Biochemist: What is the target, and where does the binder sit on it?

Structural biologist: It is a DUF4864 domain-containing protein from Cyanobacteriota. The binder, a nanobody, is modelled against a site made of helices, strands and nearby loops.

Biochemist: These are the starting sequences, numbered sequentially along each chain rather than by an antibody scheme.

Target: MQITETDRASIRIAIERQLQAFRNDDAVGAFVFASPGIQQTFQNPENFMQMVKNYYQPVYRPRSVIFDDLAVVNGSLAQPVLLLGPDEIPVRALYLMEKQLDGTWRIHGCHLVPIENAFESE

Starting nanobody: QLQLVESGGGLVQAGGSMRLSCAASRNINDYQIGWHRQAPGKQRELVAKIFYGRTYYADSVKGRFTISRDNTKNTVYLQMNSLKVEDTAVYYCAAPHLEEWRIYWGQGTQVTVSS

Folding the sequences together gives this model.
């Protein structure tokens, strides 16, 4: 998979704008950055927003956002982001990125991994 | 893909205890698992969730409900103590996993708390 610097910048911008939309409680604005598959899953922006509020609090209200280097996970491009949520417990968010036919990037998924869990699962 | 089956609901007197189970059809170590409830005429609400070793509880159930997980049985439990009439609801377990383009819901189990 070849990723240009323009792609890296576009991926970061898509994630940053979605995070800003969540901060503004802008469900439509956040939903725009979801891939078509995610949009089909949740059907409307309000269902998507409710899911994020219920299960993705570090994404909904991050206190700290740190981007790590892009990675390939199971053949998919992932943007790791370190998030500190309202509980101040850090998580690593793996944003699965999908390039659209027009060359723009959308978020196809988001997997949260607690940093302490890798340490605790021993 | 992932199937979730709730069990353990029923009738209980106020002040009593009940344990709900959510059995999963496969390994759920990487999933956030939540218990939701829906009382008659109300919207479904999240009451507890577990993600690895971290837990969350809604204010209305804090100190009374405990969520736990047995990874060897692919099962998540909700221990409900000091039950109140307002805890009467259908309880659903759920596992949202965006990489699979799904929210997995169980069929629900009825909990009825009588005075």
């Amino acid at each position: 998979m070849q990723i240009t610097e323009t792609d890296r910048a576009s991926i970061r911008i898509a994630i940053e704008r979605q995070l800003q939309a969540f901060r503004n409680d802008d469900a439509v604005g956040a939903f725009v950055f979801a891939s078509p598959g995610i949009q089909q899953t949740f059907q409307n922006p309000e269902n998507f927003m409710q899911m994020v509020k219920n299960y993705y609090q570090p994404v909904y209200r991050p206190r700290s956002v740190i981007f790590d280097d892009l990675a390939v996970v199971n053949g998919s491009l992932a943007q790791p982001v370190l998030l500190l949520g309202p509980d101040e417990i850090p998580v690593r968010a793996l944003y699965l990125m999908e390039k659209q036919l027009d060359g723009t990037w959308r978020i196809h998924g988001c997997h949260l991994v607690p940093i302490e869990n890798a340490f605790e699962s021993e | 893909q992932l199937q979730l089956v709730e069990s353990g609901g029923g009738l209980v007197q106020a002040g009593g205890s009940m344990r709900l189970s959510c059995a999963a059809s496969r390994n759920i170590n990487d999933y956030q698992i939540g218990w939701h409830r829906q009382a008659p005429g109300k919207q479904r609400e999240l009451v507890a969730k577990i993600f690895y070793g971290r837990t969350y509880y809604a204010d209305s159930v804090k100190g009374r409900f405990t969520i736990s997980r047995d990874n060897t049985k692919n099962t998540v439990y909700l221990q409900m103590n000091s039950l109140k009439v307002e805890d009467t609801a259908v309880y659903y377990c759920a596992a949202p996993h965006l990489e699979e383009w799904r929210i997995y819901w169980g069929q629900g189990t009825q909990v009825t708390v009588s005075s």

What does the interface look like?

Structural biologist: All the structures and outcomes here are computed predictions, judged at the interface rather than measured. Binder Gln32, His36, Lys49 and Pro96 gather around target Tyr55, on a helix. In the binder's CDR2 loop, Phe51, Tyr52 and Arg54 meet a strand surface that includes target Ile89, Leu112 and Pro114. Its CDR3 loop also reaches target Met51 and Leu96.

Biochemist: How does the candidate with p.Glu100Ile, in CDR3, compare with the start?

Structural biologist: Predicted affinity increases greatly, and it becomes the working design, the basis for further swaps and comparisons. Binder Glu100 has no consistent partner, whereas isoleucine rests against His108 on a target strand. A nonpolar branch can probably cover that ring without the cost of stripping water from a charge.

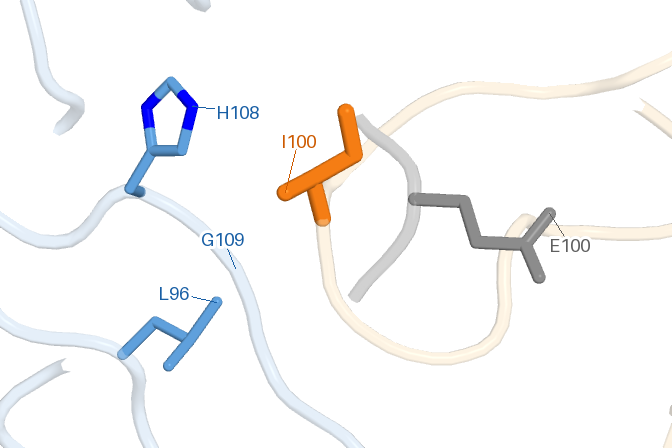
The p.Glu100Ile swap near target Leu96, His108 and Gly109 (blue), with the old side chain (gray) overlaid on the new pose and the new one in orange. Only one of the repeated predictions is pictured each time, with dashes for its possible hydrogen bonds; the text counts only contacts that most of the models share.

Biochemist: What about p.Leu98Phe, in the same loop?

Structural biologist: That brings a large predicted loss. Binder Leu98 only grazes target Cys110 and His111. Phenylalanine leans on His111 and forms a backbone hydrogen bond with Cys110, but the backbone bonds from binder Glu99 to target Cys110 and binder Trp101 to target His108 disappear. Binder Lys49 also loses its packing against target Tyr55. The ring seems to shift how the loop pairs with the strand.

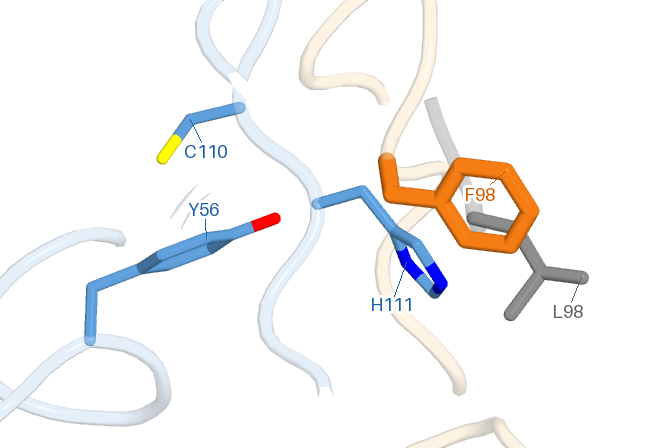
The p.Leu98Phe swap beside target Tyr56, Cys110 and His111.

Biochemist: And p.Ile103Met, further along CDR3?

Structural biologist: Predicted binding is stronger, so Met103 joins Ile100 in the working design. Both side chains touch target Met51 and Tyr55, so the partners alone don't explain the gain. Unbranched, flexible methionine may settle more comfortably against this helix.

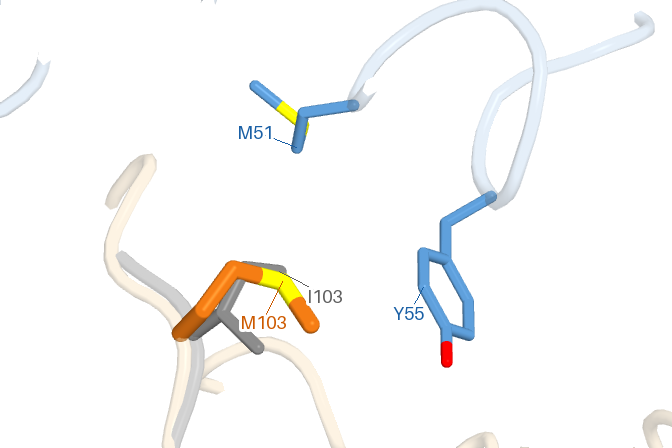
The p.Ile103Met swap with target Met51 and Tyr55.

Biochemist: What does methionine do at position 100, with p.Ile100Met?

Structural biologist: Predicted affinity decreases. Like isoleucine, it contacts target His108, and binder Pro96 even adds a contact with target Tyr56. The contacts offer no clear cause, though a more flexible chain may cost more to hold still against the same partner.

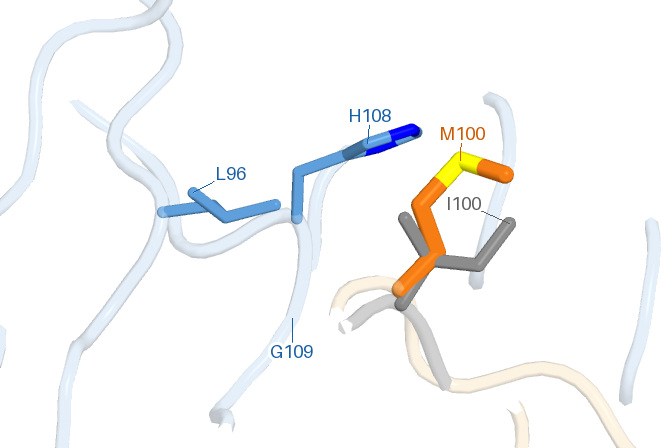
The p.Ile100Met swap near target Leu96, His108 and Gly109.

Biochemist: And an aromatic ring there, p.Ile100Phe?

Structural biologist: It is strongly disfavored by the calculation. Phenylalanine keeps target His108 and reaches target Leu96, while binder Leu98 gains packing and a backbone hydrogen bond with target His111. Those additions don't account for a loss. Perhaps the broad ring fits only by pushing the loop into a poorer arrangement.

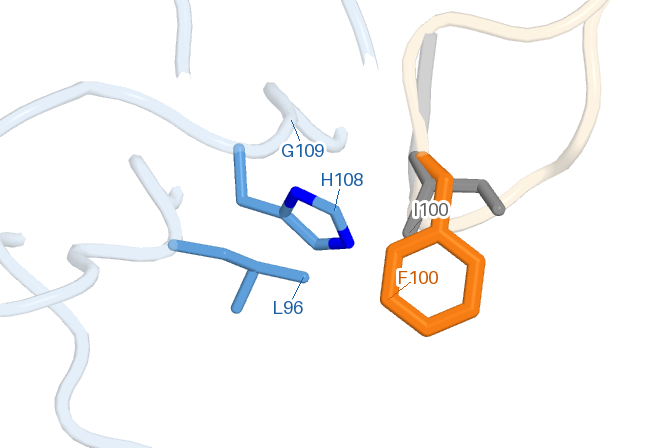
The p.Ile100Phe swap alongside target Leu96, His108 and Gly109.

Biochemist: How does the polar candidate p.Ile100Asn fare?

Structural biologist: Predicted binding is weaker, and Ile100 stays. Asparagine still meets target His108, binder Leu98 again engages target His111, and binder Arg102 gains a hydrogen bond to target Thr41. One possible reason for the loss is that the amide gives up water without finding its own hydrogen bond on the target.

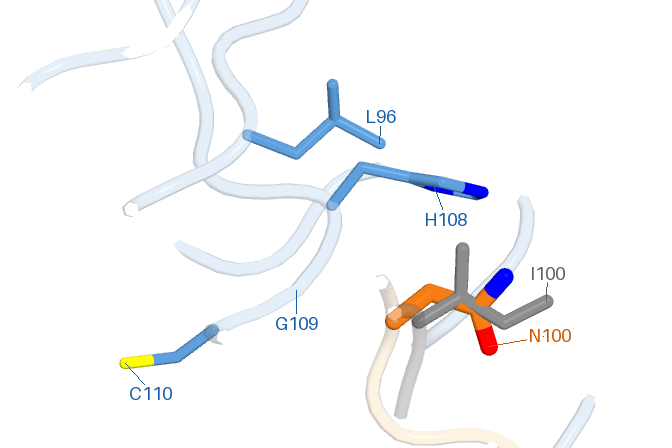
The p.Ile100Asn swap with target Leu96, His108, Gly109 and Cys110.

Biochemist: What happens when position 98 shrinks, with p.Leu98Ala?

Structural biologist: There is a predicted loss, so leucine remains. Alanine makes a backbone hydrogen bond to target His111, in place of leucine's glancing contacts with Cys110 and His111. Since a larger and a smaller residue both fall short, leucine may help shape the loop despite touching the target so lightly.

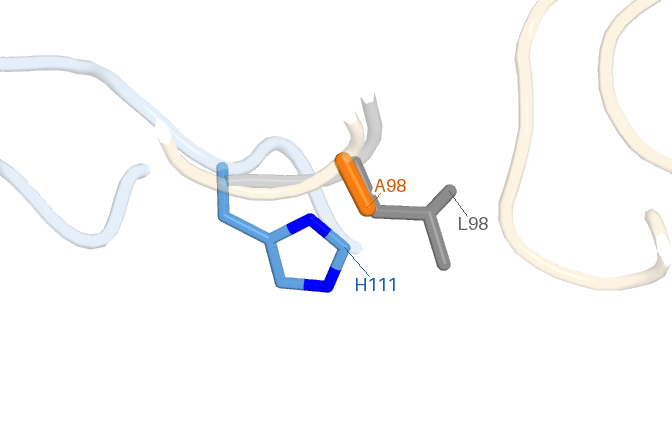
The p.Leu98Ala swap next to target His111.

Biochemist: Over in CDR2, what about p.Arg54Trp?

Structural biologist: Predicted affinity decreases sharply. Binder Arg54 lies against target Ile89, and tryptophan keeps that contact while adding target Pro114. Binder Pro96 and Leu98 also pick up target Tyr56 and His111, respectively. None of this explains the drop, but a flexible, charged side chain may suit this spot better than a rigid ring system.

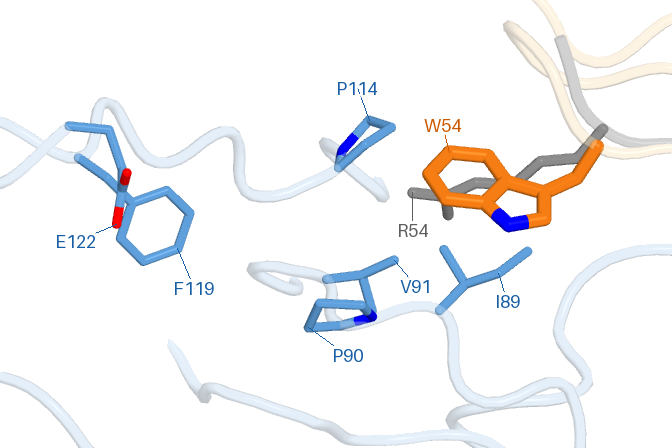
The p.Arg54Trp swap among target residues including Ile89, Val91 and Pro114.

Biochemist: Back in CDR3, how does p.Pro96Tyr do?

Structural biologist: Predicted binding is far weaker. Binder Pro96 sits against target Tyr55, but the tyrosine candidate cannot be placed reliably on the target, so its contacts are unknown. The swap adds bulk and removes proline's backbone constraint, and either could matter.

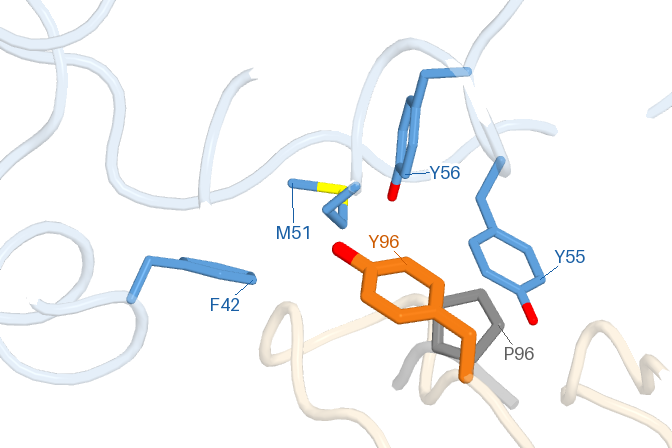
The p.Pro96Tyr swap with target Phe42, Met51, Tyr55 and Tyr56.

Biochemist: And a small residue there, p.Pro96Ser?

Structural biologist: This is also a large predicted loss. Proline's defined contact with target Tyr55 again gives way to an uncertain binding arrangement. Serine is small, so crowding cannot be the whole story. Proline's ring probably helps hold CDR3 in shape.

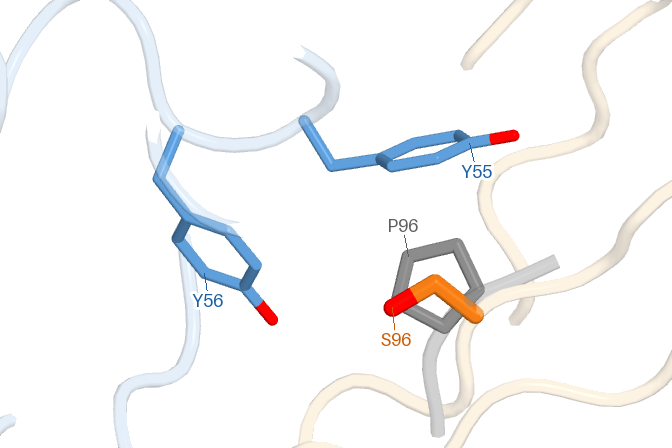
The p.Pro96Ser swap with target Tyr55 and Tyr56.

Biochemist: What does p.Phe51Trp do in CDR2?

Structural biologist: It is favored by the calculation and enters the working design alongside Ile100 and Met103. Just before the swap, binder Phe51 contacts only target Pro114. Tryptophan spreads across target Val91, Leu112, Val113 and Pro114, so its larger face appears to cover this hydrophobic strand surface more fully.

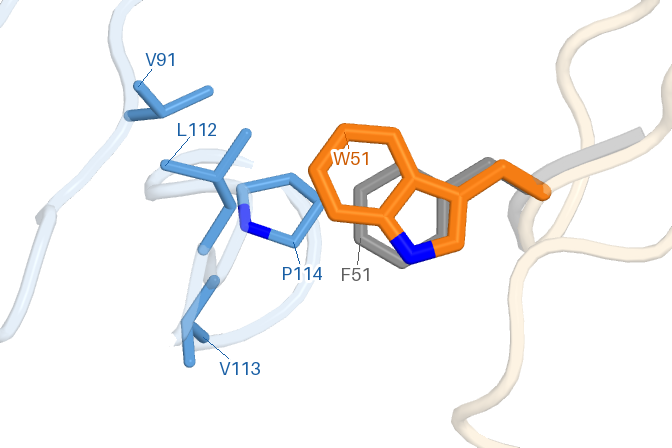
The p.Phe51Trp swap beside target Val91, Leu112, Val113 and Pro114.

Biochemist: From there, what about p.Trp51Pro?

Structural biologist: Predicted affinity decreases steeply. Proline holds none of tryptophan's contacts with that surface. Binder Tyr52 gains target Leu112 but loses Asn117, and binder Arg54 leaves target Ile89. Besides lacking reach, proline may distort the backbone that positions its neighbors.

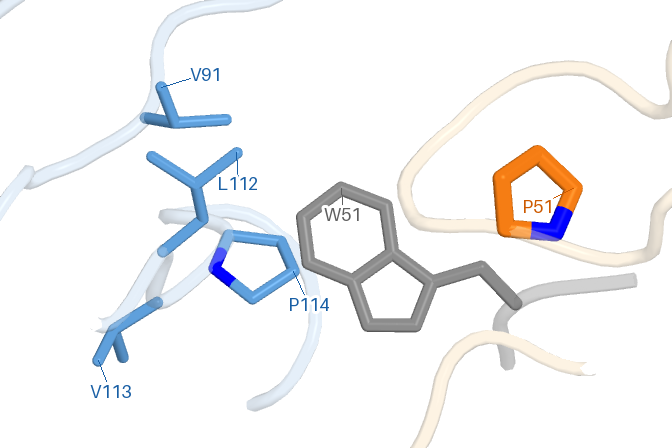
The p.Trp51Pro swap with target Val91, Leu112, Val113 and Pro114.

Biochemist: How does p.Trp101Phe, in CDR3, compare?

Structural biologist: Predicted binding is essentially unchanged, and the working design keeps tryptophan. Binder Trp101 nestles between target helix residues Ile38, Phe48 and Met51 and the strand from Ile107 to Cys110, also touching Ala34 and Tyr56. Phenylalanine loses Ala34 but retains the rest, along with the backbone hydrogen bond to target His108. Either ring seems to fill this pocket adequately.

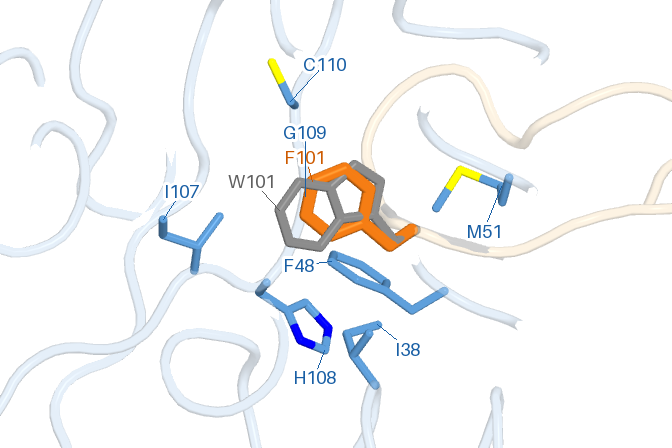
The p.Trp101Phe swap amid target Ile38, Phe48, Met51 and Ile107 through Cys110.

Biochemist: What is the result for p.Pro96Trp?

Structural biologist: The calculation heavily disfavors it. In the working design, binder Pro96 touches target Tyr55 and Tyr56, while with tryptophan the modelled complex is too uncertain to interpret. That matches tyrosine and serine, and supports a structural role for proline.

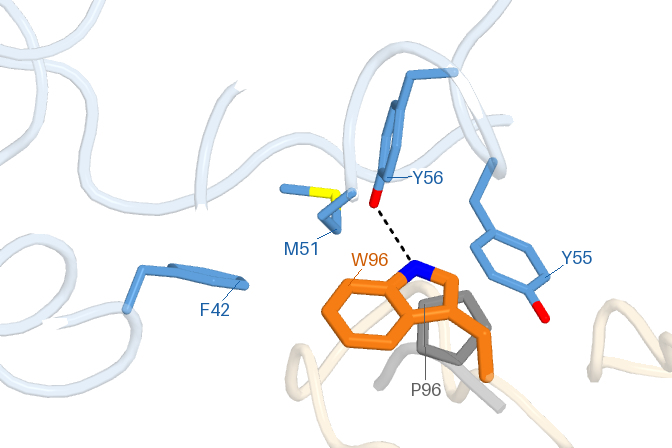
The p.Pro96Trp swap with target Phe42, Met51, Tyr55 and Tyr56.

Biochemist: And a polar side chain at 101, p.Trp101Asn?

Structural biologist: Predicted binding is much weaker. Asparagine gives up most of the pocket, instead touching target Gly37 and Ile38 and making a backbone hydrogen bond to Thr41. Its backbone bond to target His108 is gone, as is that between binder Glu99 and target Cys110. Binder Met103 gains target Phe42, and binder Tyr52 loses target Asn117. Without a hydrophobic anchor, CDR3 apparently slips off the strand.

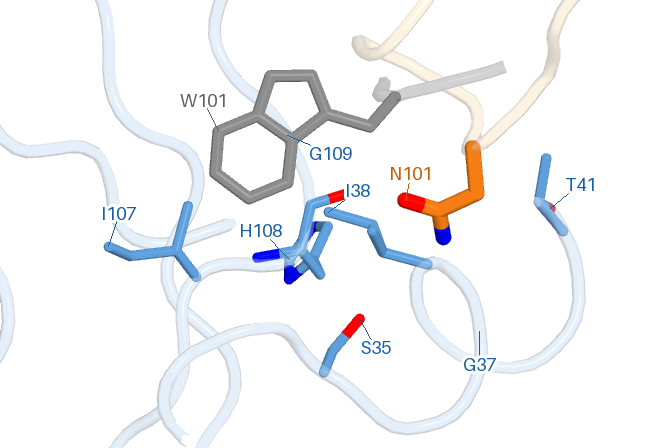
The p.Trp101Asn swap near target residues including Gly37, Ile38, Thr41 and His108.

Biochemist: What about a nonpolar chain there, p.Trp101Met?

Structural biologist: Predicted affinity decreases, though less than with asparagine. Methionine keeps target Ile38, Phe48, Met51, Tyr56 and Gly109, but loses Ala34, the other strand contacts and the backbone bond to His108. Binder Met103 again gains target Phe42. Hydrophobicity seems to meet part of the pocket's needs, with an aromatic shape supplying the rest.

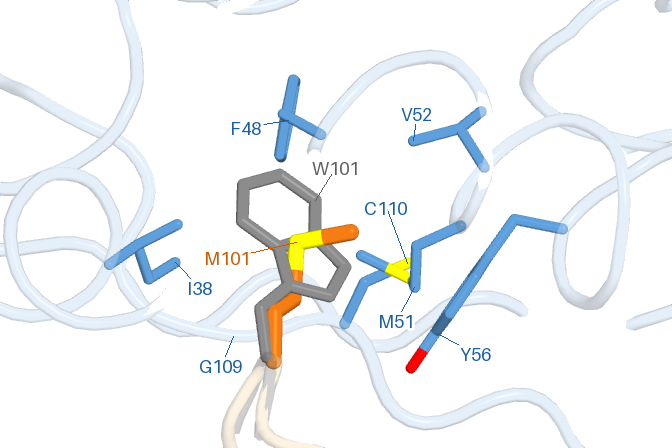
The p.Trp101Met swap among target residues including Ile38, Phe48, Met51 and Tyr56.

Biochemist: How does the candidate with p.Met103Val fare?

Structural biologist: It shows a predicted loss. Binder Met103 lies across target Met51 and Tyr55, whereas valine only brushes Met51. Binder Trp101 also loses its packing against target His108. Valine is probably too short for a surface that isoleucine and methionine both reach.

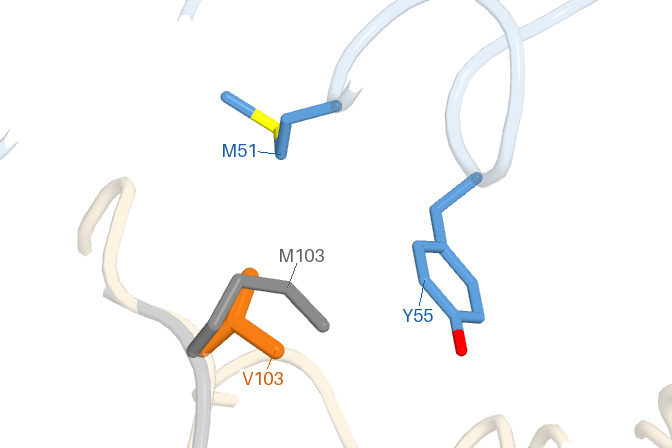
The p.Met103Val swap beside target Met51 and Tyr55.

Biochemist: And p.Trp51Gln, in CDR2?

Structural biologist: Predicted binding is weaker, so Trp51 stays. Glutamine finds no lasting contact where tryptophan covers target Val91 and Leu112 through Pro114. Binder Tyr52 and Trp101 also lose packing with target Asn117 and His108, respectively. A polar amide seems a poor match for this patch, though it may disturb the backbone less than proline.

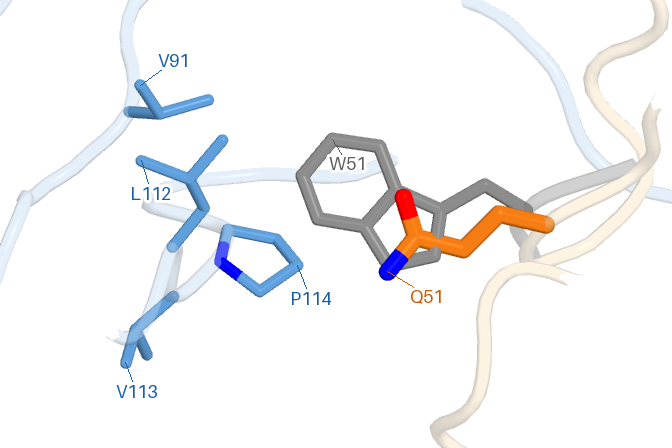
The p.Trp51Gln swap near target Val91, Leu112, Val113 and Pro114.

Biochemist: What does the isomer swap p.Ile100Leu do?

Structural biologist: It is disfavored by the calculation. Leucine contacts target His108 as isoleucine does, and binder Glu99 gains target His111, but binder Trp101 no longer packs against His108. Among the residues tried here, only isoleucine branches at the carbon next to the backbone. That favors an extended conformation and may help CDR3 pair with the strand.

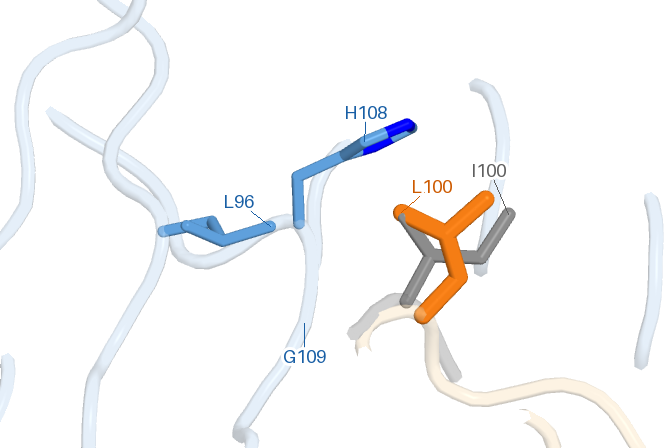
The p.Ile100Leu swap with target Leu96, His108 and Gly109.

Biochemist: Which design comes out best overall?

Structural biologist: The one carrying p.Phe51Trp + p.Glu100Ile + p.Ile103Met. Its predicted binding is far stronger than the start's, and its interface is modelled with confidence.

Final nanobody: QLQLVESGGGLVQAGGSMRLSCAASRNINDYQIGWHRQAPGKQRELVAKIWYGRTYYADSVKGRFTISRDNTKNTVYLQMNSLKVEDTAVYYCAAPHLEIWRMYWGQGTQVTVSS

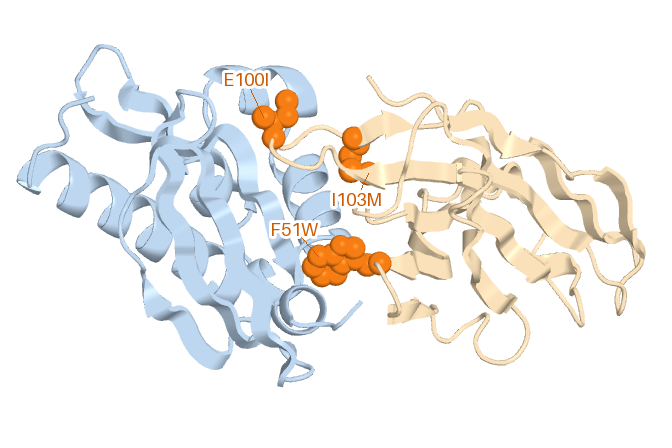
The whole final complex, with the target pale blue, the binder pale orange and the changed side chains Trp51, Ile100 and Met103 as orange spheres.

Biochemist: So what does this target want from a binder?

Structural biologist: The predictions favor an aromatic anchor at binder position 101, tryptophan or phenylalanine, between the target's helices and strand, with the backbones of binder residues 99 and 101 bonded to target Cys110 and His108. Around it they favor isoleucine at 100 against target His108, methionine at 103 across target Met51 and Tyr55, proline at 96 and leucine at 98.

In CDR2, they favor tryptophan at 51 over the hydrophobic strand patch and arginine at 54 beside target Ile89. Binder Gln32, His36 and Lys49 keep their hydrogen bonds around target Asn54 and Tyr55, though no swap tests them.

The calculation disfavors replacing binder Pro96, removing the aromatic ring at 51 or 101, shortening 103 to valine, and adding bulky rings at 54, 98 or 100. Those bulky swaps all add contacts yet bring large predicted losses, so a side chain's fit appears to matter more than how much it touches.